HicB antitoxins are the protective half of bacterial toxin-antitoxin pairs, and the target here is a HicB family antitoxin. The binder is a nanobody, a single small antibody domain that makes contact through its CDR loops. The site is mixed: the exposed edge of a strand, a greasy patch beside it, and a helix carrying both oily and charged side chains. A binder has to fill the grease without stranding charges, and satisfy the strand's backbone as well.

No binding has been measured for any of these designs; structures and outcomes alike are computed. Each mutant is compared with the baseline, the best design so far, and replaces it only if predicted to bind better. Residues are numbered sequentially along each chain.

Target sequence: METLLQVDIEELENGEYLVTSHDLADLIAQGRTVAEALEIAADLARKLYESYKDRELPVPPIFTQSKPLKKASIPVNIP

Starting nanobody, the first baseline: QVQLVESGGGLVQPGGSLRLSCAASGFTVSNYHMAWFRQAPGKEREGVSWLSRSGGYTTYVDSVKDRFTISRHNANNTVYLQMNMLKPEDTAIYYCAATRGSYMSRLDDFWAYWGQGTQVTVSS

Predicted structure:
Amino acid sequence: METLLQVDIEELENGEYLVTSHDLADLIAQGRTVAEALEIAADLARKLYESYKDRELPVPPIFTQSKPLKKASIPVNIP
Amino acid sequence: QVQLVESGGGLVQPGGSLRLSCAASGFTVSNYHMAWFRQAPGKEREGVSWLSRSGGYTTYVDSVKDRFTISRHNANNTVYLQMNMLKPEDTAIYYCAATRGSYMSRLDDFWAYWGQGTQVTVSS
Repeated sequence: METLLQVDIEELENGEYLVTSHDLADLIAQGRTVAEALEIAADLARKLYESYKDRELPVPPIFTQSKPLKKASIPVNIP
Repeated sequence: QVQLVESGGGLVQPGGSLRLSCAASGFTVSNYHMAWFRQAPGKEREGVSWLSRSGGYTTYVDSVKDRFTISRHNANNTVYLQMNMLKPEDTAIYYCAATRGSYMSRLDDFWAYWGQGTQVTVSS
């Protein structure tokens, strides 16, 4: 199943990017670019799901919801 | 070799303050995500406070918000937890944790390096 995680992205003073989510309070990711931070956040979300299951913790609702992706924005680097 | 050594724990009356120290060796604290966790008797270990690498972001569990402050002092390679307005429910062993990985999670299973802990007791 694929789910959509809503995230907030903040540029930090050191030029890196912080990704957090109201859907998943345990998720905090930081990367050198927006693209890297989003990749890290997606991988962390999957690993958090595995941890909740392995520890028999309540699984956050975002993991049991299925919402179709209809539109998205993709960052494009134009040389 | 990476090591974290906590200090500054002790017995304090309710309403009092303590400052915990986490001295790091084998790495530079500003290059690591740093956190404080605590474990009360008979309870699971829970996250208390988190500090992103380079100090750009801090957050706290709701129960300590506005009472605890995490900070980093690069000159002595040490992370602090200033604990004010202490309550009996803050009684626990406090652990410093670090990770260099890309993740900074509130769950303890994502943290690679741990200190041995320092006891904080809040009691009359």

On the target, Ile28 and Gln30 lie on the strand, Asp26 sits in a loop, and Leu44, Leu48, Ser51, Tyr52 and Arg55 line the helix. The binder meets them mostly through CDR3, with help from CDR2.

Q: What's the verdict on Ser52 to Arg, Tyr57 to Trp, Leu107 to Thr and Phe110 to Leu, made together?

A: Unfavourable, with weaker binding predicted. In the baseline, Ser52 hydrogen-bonds target Gln30, Tyr57 covers Leu18 and Ile28, Leu107 sits against Asp26, Leu48 and Tyr52, and Phe110 lies over Leu44, Lys47 and Leu48. The mutant's modelled pose is too uncertain to show what replaces these contacts. Thr107 and Leu110 are both smaller than what they replace, so the helix side may be underfilled, but the four substitutions can't be separated.

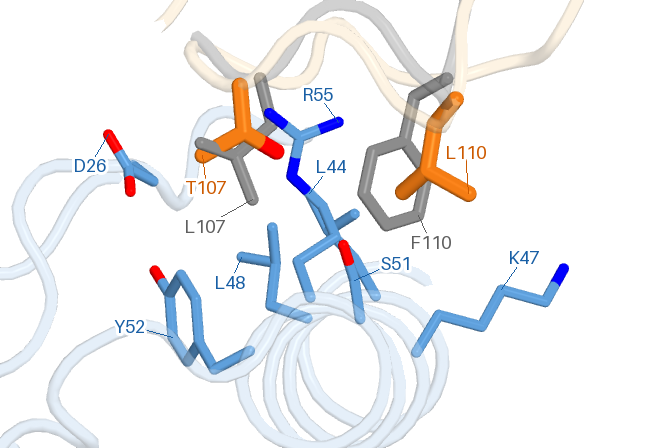
Leu107 to Thr and Phe110 to Leu, with old side chains in gray, new ones in orange and target residues, including Leu48, Tyr52 and Arg55, in blue. In every panel, a dashed line is a polar contact in that particular model; the text counts only contacts that most of the models share.

Q: What would you expect if Gly56 to Ser, Tyr57 to Ser, Ser105 to Arg and Phe110 to Val were applied to the binder and then tested against the target?

A: Expect weaker binding, by prediction. Tyr57 and Phe110 make the same contacts as before, while Gly56 and Ser105 only graze the target. No reliable pose emerges for the mutant. A plausible reason is lost aromatic surface, since Ser57 and Val110 are much smaller, though Arg105 also brings a charge close to Ile28, Leu44 and Leu48.

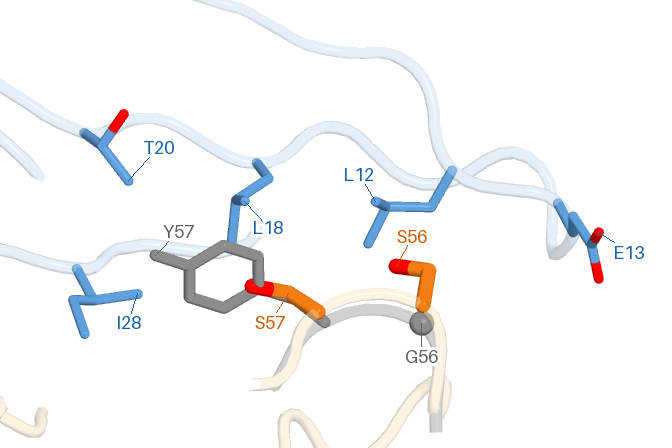
Tyr57 to Ser and Gly56 to Ser, laid onto the earlier design's pose, near target Leu12, Leu18 and Ile28.

Q: I'm working through a panel of designs and would appreciate your view: do Ser102 to Gln, Met104 to Ile, Ser105 to Ala and Asp109 to Asn make the binder stick better?

A: Yes, binding is predicted to improve, and all four substitutions enter the baseline. Gln102 still rests on target Ile40, and Ile104 keeps both its backbone pairing with Ile28 and its nonpolar contact there. Ala105 now settles on Leu44. Asp109 had a hydrogen bond to Ser51 and a salt bridge with Arg55; Asn109 hydrogen-bonds both. Swapping polar Ser105 for Ala probably suits the greasy surroundings, but the gain belongs to the group.

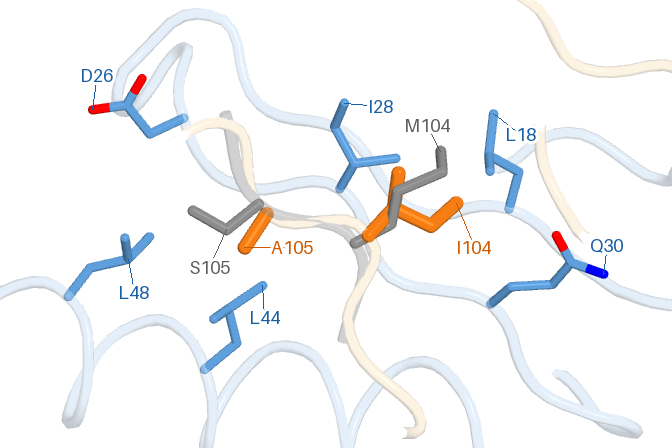
Met104 to Ile and Ser105 to Ala, near target Ile28, Leu44 and Leu48.

Q: What's the verdict on Asn109 to Asp, which restores the starting residue in the new baseline?

A: Unfavourable, with far weaker binding predicted. Asn109 hydrogen-bonds target Ser51 and Arg55. Asp could in principle pair with Arg55, yet the mutant has no dependable pose. Binder Asp108 already supplies a negative charge to Arg55, so a second acid next door may add more repulsion than attraction. This single substitution does isolate the effect: in this background, Asn is preferred.

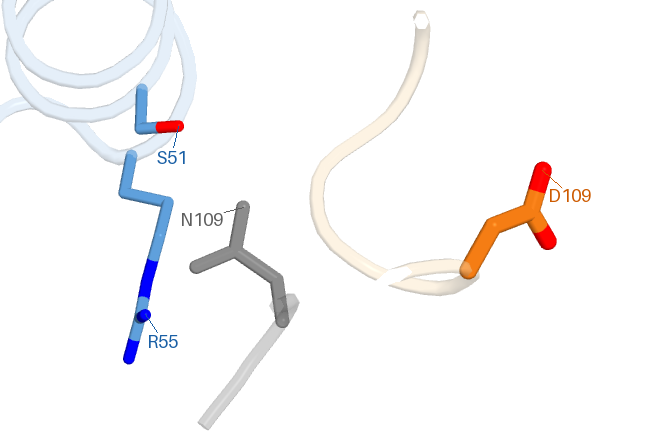
Asn109 to Asp, laid onto the earlier design's pose, near target Ser51 and Arg55.

Q: What would you expect if Ser52 to Met were applied to the binder and then tested against the target?

A: Expect stronger binding, as predicted; Met52 joins the baseline. Ser52 hydrogen-bonds target Gln30, whereas Met52 lies against Ile28 and Gln30. Around it, Ser54 gains a hydrogen bond to Gln30, Gln102 pairs backbone to backbone with Gln30, and Tyr103 reaches Ala29. There are costs, including the salt bridge from binder Glu44 to Arg55 and Tyr103's hydrogen bond to Asp43. The long nonpolar side chain likely suits Ile28 better than a small polar one.

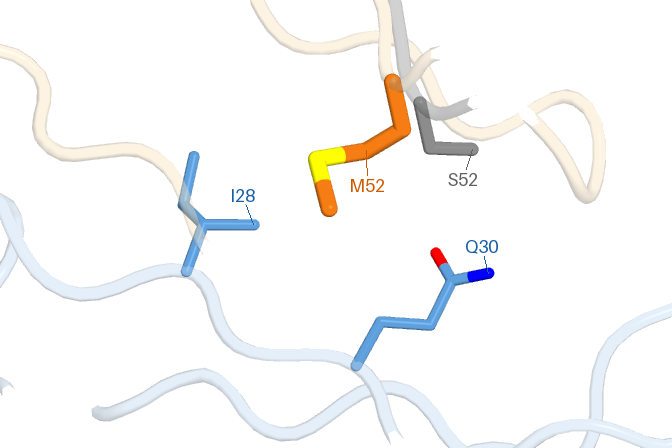
Ser52 to Met, near target Ile28 and Gln30.

Q: Do Leu107 to Val, Asn109 to Arg and Phe110 to Ala, made together, help the binder stick better?

A: No, binding is predicted to be far worse. Leu107 touches target Asp26, Leu48 and Tyr52; Asn109 hydrogen-bonds Ser51 and Arg55; Phe110 covers Leu44, Lys47, Leu48 and Ser51. The mutant's pose is unreliable. Arg109 would bring positive charge towards Arg55, and the other two substitutions shrink nonpolar side chains, so either could contribute.

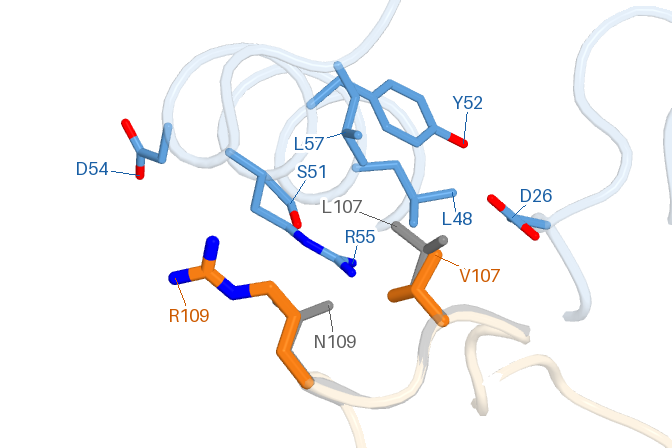
Leu107 to Val and Asn109 to Arg, near target Leu48, Ser51 and Arg55.

Q: What's the verdict on Leu107 to Trp?

A: Unfavourable, with much weaker binding predicted. Leu107 nestles against target Asp26, Leu48 and Tyr52. Trp107 keeps Tyr52 but shifts to Ser51, Arg55 and Leu57, giving up Asp26 and Leu48. Ser54 also loses its backbone hydrogen bond to Gln30. Trp is probably too large for the space Leu occupies.

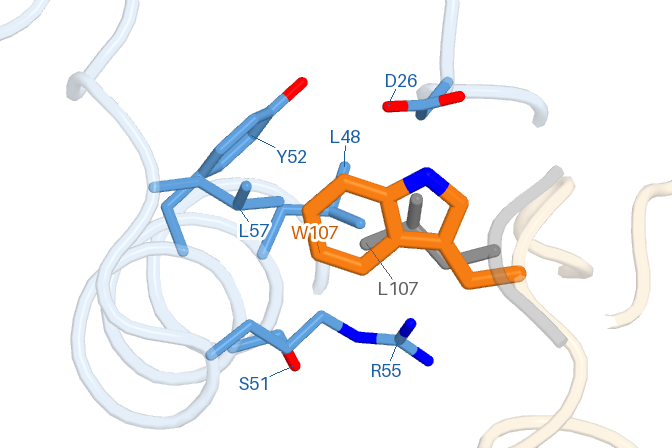
Leu107 to Trp, near target Asp26, Leu48, Tyr52 and Leu57.

Q: What would you expect if Gly55 to Tyr, Ile104 to Asp, Arg106 to Asn and Leu107 to Ile were applied together?

A: Expect far weaker binding, according to the prediction. Ile104 pairs with and covers target Ile28, and Arg106 hydrogen-bonds the backbone of Ala25 while its own backbone pairs with Asp26. Leu107 has the contacts just described, and Gly55 only skims the target. The new pose can't be trusted. Asp104 would set a negative charge against nonpolar Ile28, a likely penalty, but the blame can't be assigned.

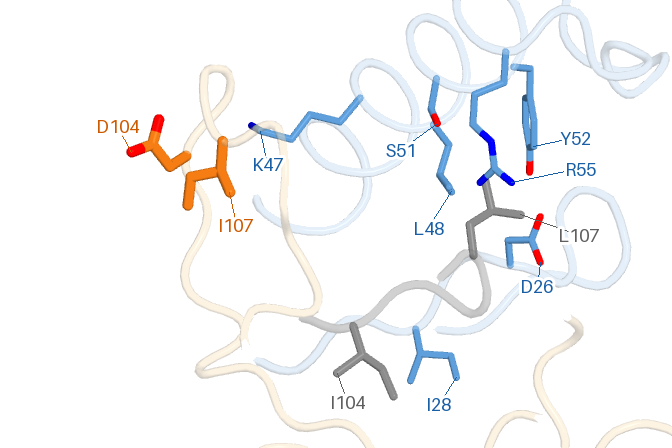
Leu107 to Ile and Ile104 to Asp, laid onto the earlier design's pose, near target Ile28, Leu48 and Tyr52.

Q: Your view on another from the panel: do Tyr103 to Asn, Ile104 to Val and Leu107 to Glu improve binding?

A: No, they are predicted to make it far worse. Tyr103 covers target Ala29, Ile40 and Leu44; Asn103 swaps all that for a hydrogen bond to Asp43. Val104 merely grazes Ile28 and loses the backbone pairing. Glu107 gains a salt bridge with Arg55 and a hydrogen bond to Ser51, but leaves Asp26 and Leu48. The new polar contacts probably don't repay the lost nonpolar ones.

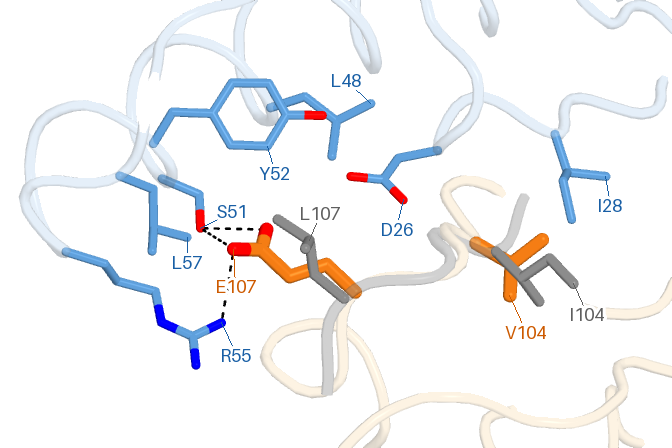
Leu107 to Glu and Ile104 to Val, near target Ile28, Leu48, Ser51 and Arg55.

Q: What's the verdict on Gln102 to Lys, Tyr103 to Trp and Leu107 to Glu?

A: Unfavourable, with far weaker binding predicted. Lys102 keeps the contacts of Gln102 and adds a salt bridge with target Glu36. Trp103 holds Tyr103's contacts and adds Lys47. Glu107 again reaches Ser51 and Arg55, but loses Leu48 and sits near Asp26, which is also negative. That repulsion is a reasonable suspect, though not an isolated one.

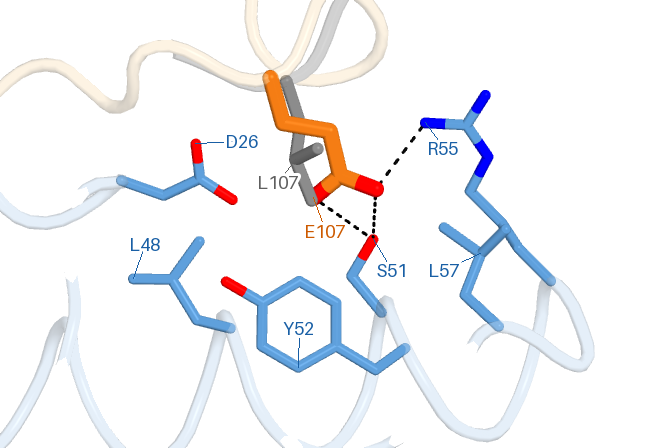
Leu107 to Glu, near target Asp26, Ser51 and Arg55.

Q: What would you expect if Leu107 to Tyr were applied on its own?

A: Expect far weaker binding, the prediction says. Leu107 still fits against target Asp26, Leu48 and Tyr52, and no trustworthy pose shows where Tyr107 would go. Like Trp, Tyr is a bulky aromatic, so size is again the likeliest problem.

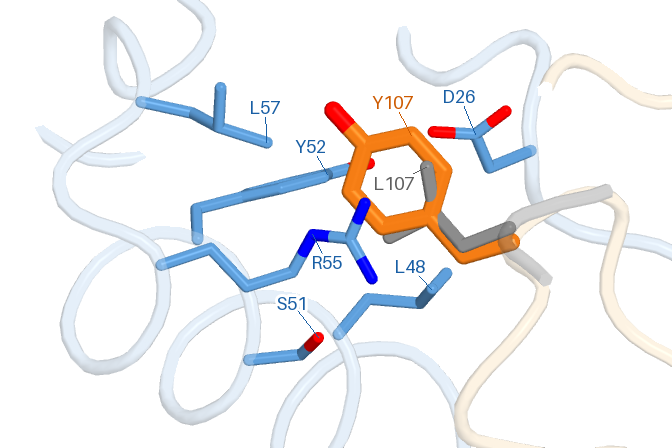
Leu107 to Tyr, near target Asp26, Leu48 and Tyr52.

Q: Do Tyr57 to Phe, Thr59 to Ile, Ile104 to His and Ala105 to Lys make the binder stick better?

A: No, binding is predicted to be much worse. Tyr57 covers target Leu18 and Ile28, Ile104 pairs with and covers Ile28, and Thr59 and Ala105 make only light contact. The mutant's pose is unclear. His104 and Lys105 put polar groups where the surroundings are largely nonpolar, a plausible cause, but the result says little about Phe57 or Ile59 alone.

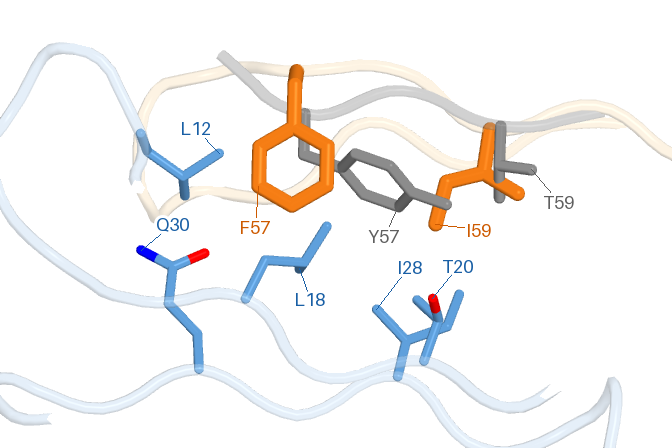
Tyr57 to Phe and Thr59 to Ile, laid onto the earlier design's pose, near target Leu18 and Ile28.

Q: What's the verdict on Ser54 to Gln, Ile104 to Lys and Ala105 to Arg?

A: Unfavourable, with far weaker binding predicted. Ser54 hydrogen-bonds target Gln30 through both backbone and side chain, Ile104 covers Ile28, and Ala105 lies lightly near Asp26, Leu44 and Leu48. No dependable pose replaces this. Two new positive charges beside nonpolar residues probably cost more than nearby Asp26 can repay.

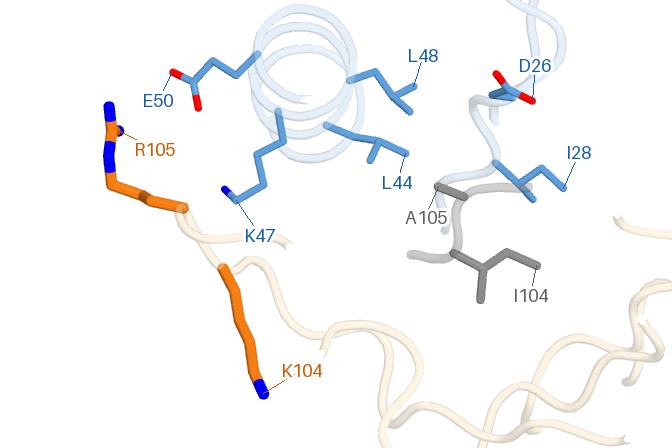
Ile104 to Lys and Ala105 to Arg, laid onto the earlier design's pose, near target Asp26, Ile28 and Leu44.

Q: What would you expect if Val29 to Leu, His33 to Asn and Arg53 to Asn were applied to the binder?

A: Expect stronger binding, by prediction, and all three substitutions move into the baseline. None of these residues has a lasting target contact in the baseline, and none gains one. His33 and Arg53 did touch Gln30 and Glu16 in the starting design, but those contacts had already gone. The one recorded gain is Leu107 reaching target Leu57. The contacts don't really explain the improvement.

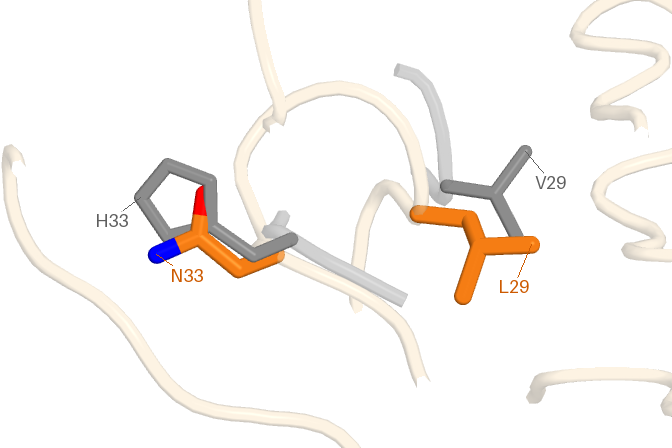
Val29 to Leu and His33 to Asn, with no target residue close enough to be drawn.

Q: Do Gly55 to Ser, Thr59 to Gln, Gln102 to Asn and Arg106 to Leu improve the binder?

A: No, binding is predicted to be far worse. Ser55 gains a hydrogen bond to target Gln30, Gln59 settles on Ile28, and Asn102 keeps the contacts of Gln102. Leu106 retains the backbone pairing with Asp26 but loses the side-chain hydrogen bond to Ala25's backbone. Ser54's backbone bond to Gln30 and Leu107's contact with Leu57 also go. Replacing a positive side chain beside Asp26 with a nonpolar one likely hurts.

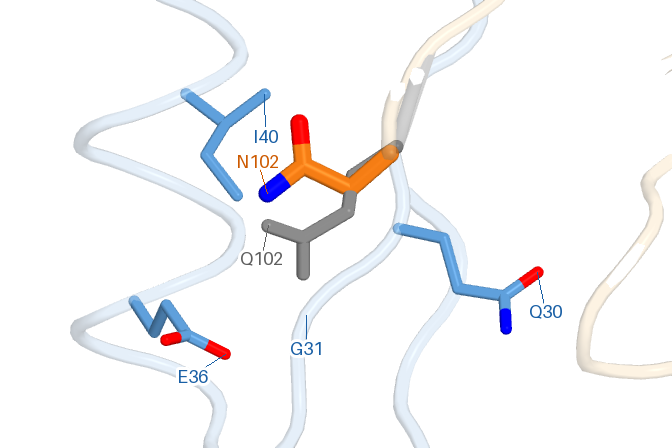
Gln102 to Asn, near target Gln30, Glu36 and Ile40.

Q: What's the verdict on Ser54 to Ile?

A: Unfavourable, with weaker binding predicted. Ser54 bonds target Gln30 through backbone and side chain; Ile54 keeps only the backbone bond. Leu107 also loses Leu57. Ile has no polar group to offer Gln30, which probably accounts for at least part of the loss.

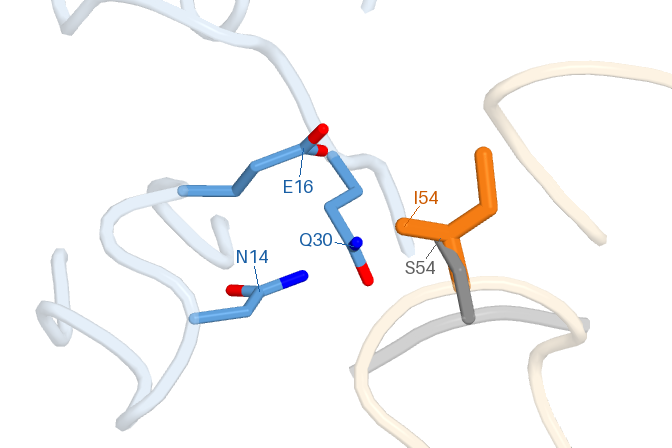
Ser54 to Ile, near target Asn14, Glu16 and Gln30.

Q: What would you expect if Ser54 to Asn, Tyr103 to Phe, Ile104 to Val and Arg106 to His were applied together?

A: Expect far weaker binding, as predicted. Phe103 and Val104 preserve the contacts of Tyr103 and Ile104. Asn54, however, loses the side-chain bond to target Gln30, and His106 bonds Asp26 but gives up the backbone pairing there. Leu107 loses Asp26, Leu48 and Leu57. The disruption seems to centre on the Asp26 side, though no single substitution can be held responsible.

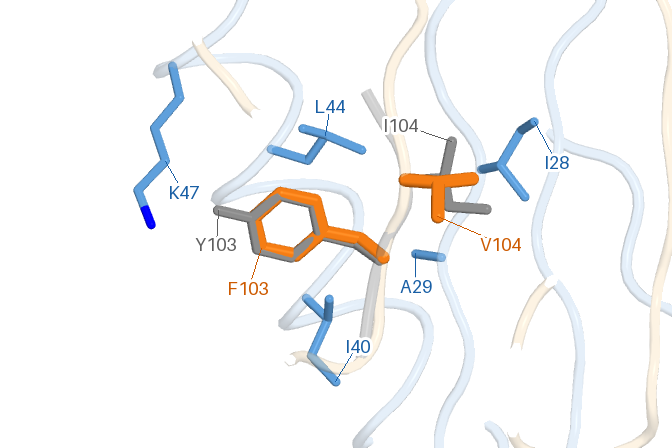
Tyr103 to Phe and Ile104 to Val, near target Ile28, Ala29, Ile40 and Leu44.

The overall best is therefore the baseline set by the Leu29, Asn33 and Asn53 mutant, which also carries Met52, Gln102, Ile104, Ala105 and Asn109. It is predicted to bind far better than the starting design, through an interface modelled with moderate confidence.

Final design: QVQLVESGGGLVQPGGSLRLSCAASGFTLSNYNMAWFRQAPGKEREGVSWLMNSGGYTTYVDSVKDRFTISRHNANNTVYLQMNMLKPEDTAIYYCAATRGQYIARLDNFWAYWGQGTQVTVSS

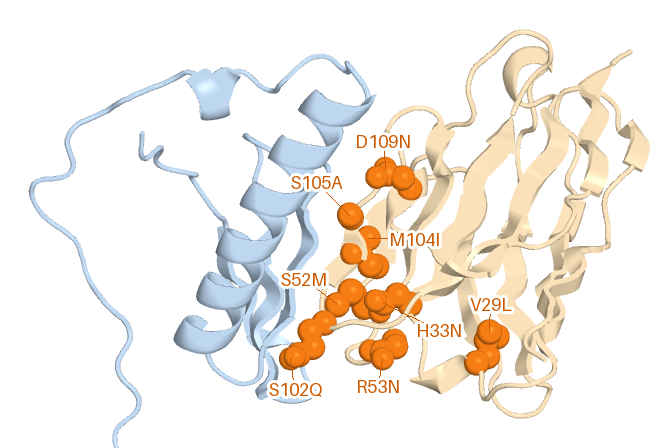
The whole final complex, with the target in pale blue, the binder in pale orange and the side chains that differ from the start as orange spheres.

What does this target want from a binder? The predictions favor a medium-sized nonpolar side chain at 107, touching Asp26, Leu48, Tyr52 and Leu57. Leu is the best seen: Trp and Tyr each fail alone, while Thr, Val, Ile and Glu fail only in company. At 109, Asn clearly beats Asp in the one direct test, beside an Asp108 that pairs with Arg55.

Along the strand, Met at 52 beats Ser directly, and a small Ser at 54 suits Gln30 better than Ile does. Position 104 appears to want a nonpolar side chain against Ile28, with backbone pairing intact; Asp, His and Lys all appear in losing groups, but so does Val. Keeping Tyr57, Tyr103, Arg106 and Phe110 is sensible but less certain, since their replacements were never tried alone. Avoid charges facing the greasy patch, oversized rings at 107, and trades that buy a salt bridge with lost nonpolar contact. The gain from positions 29, 33 and 53 is worth keeping, but it offers no clear contact rule.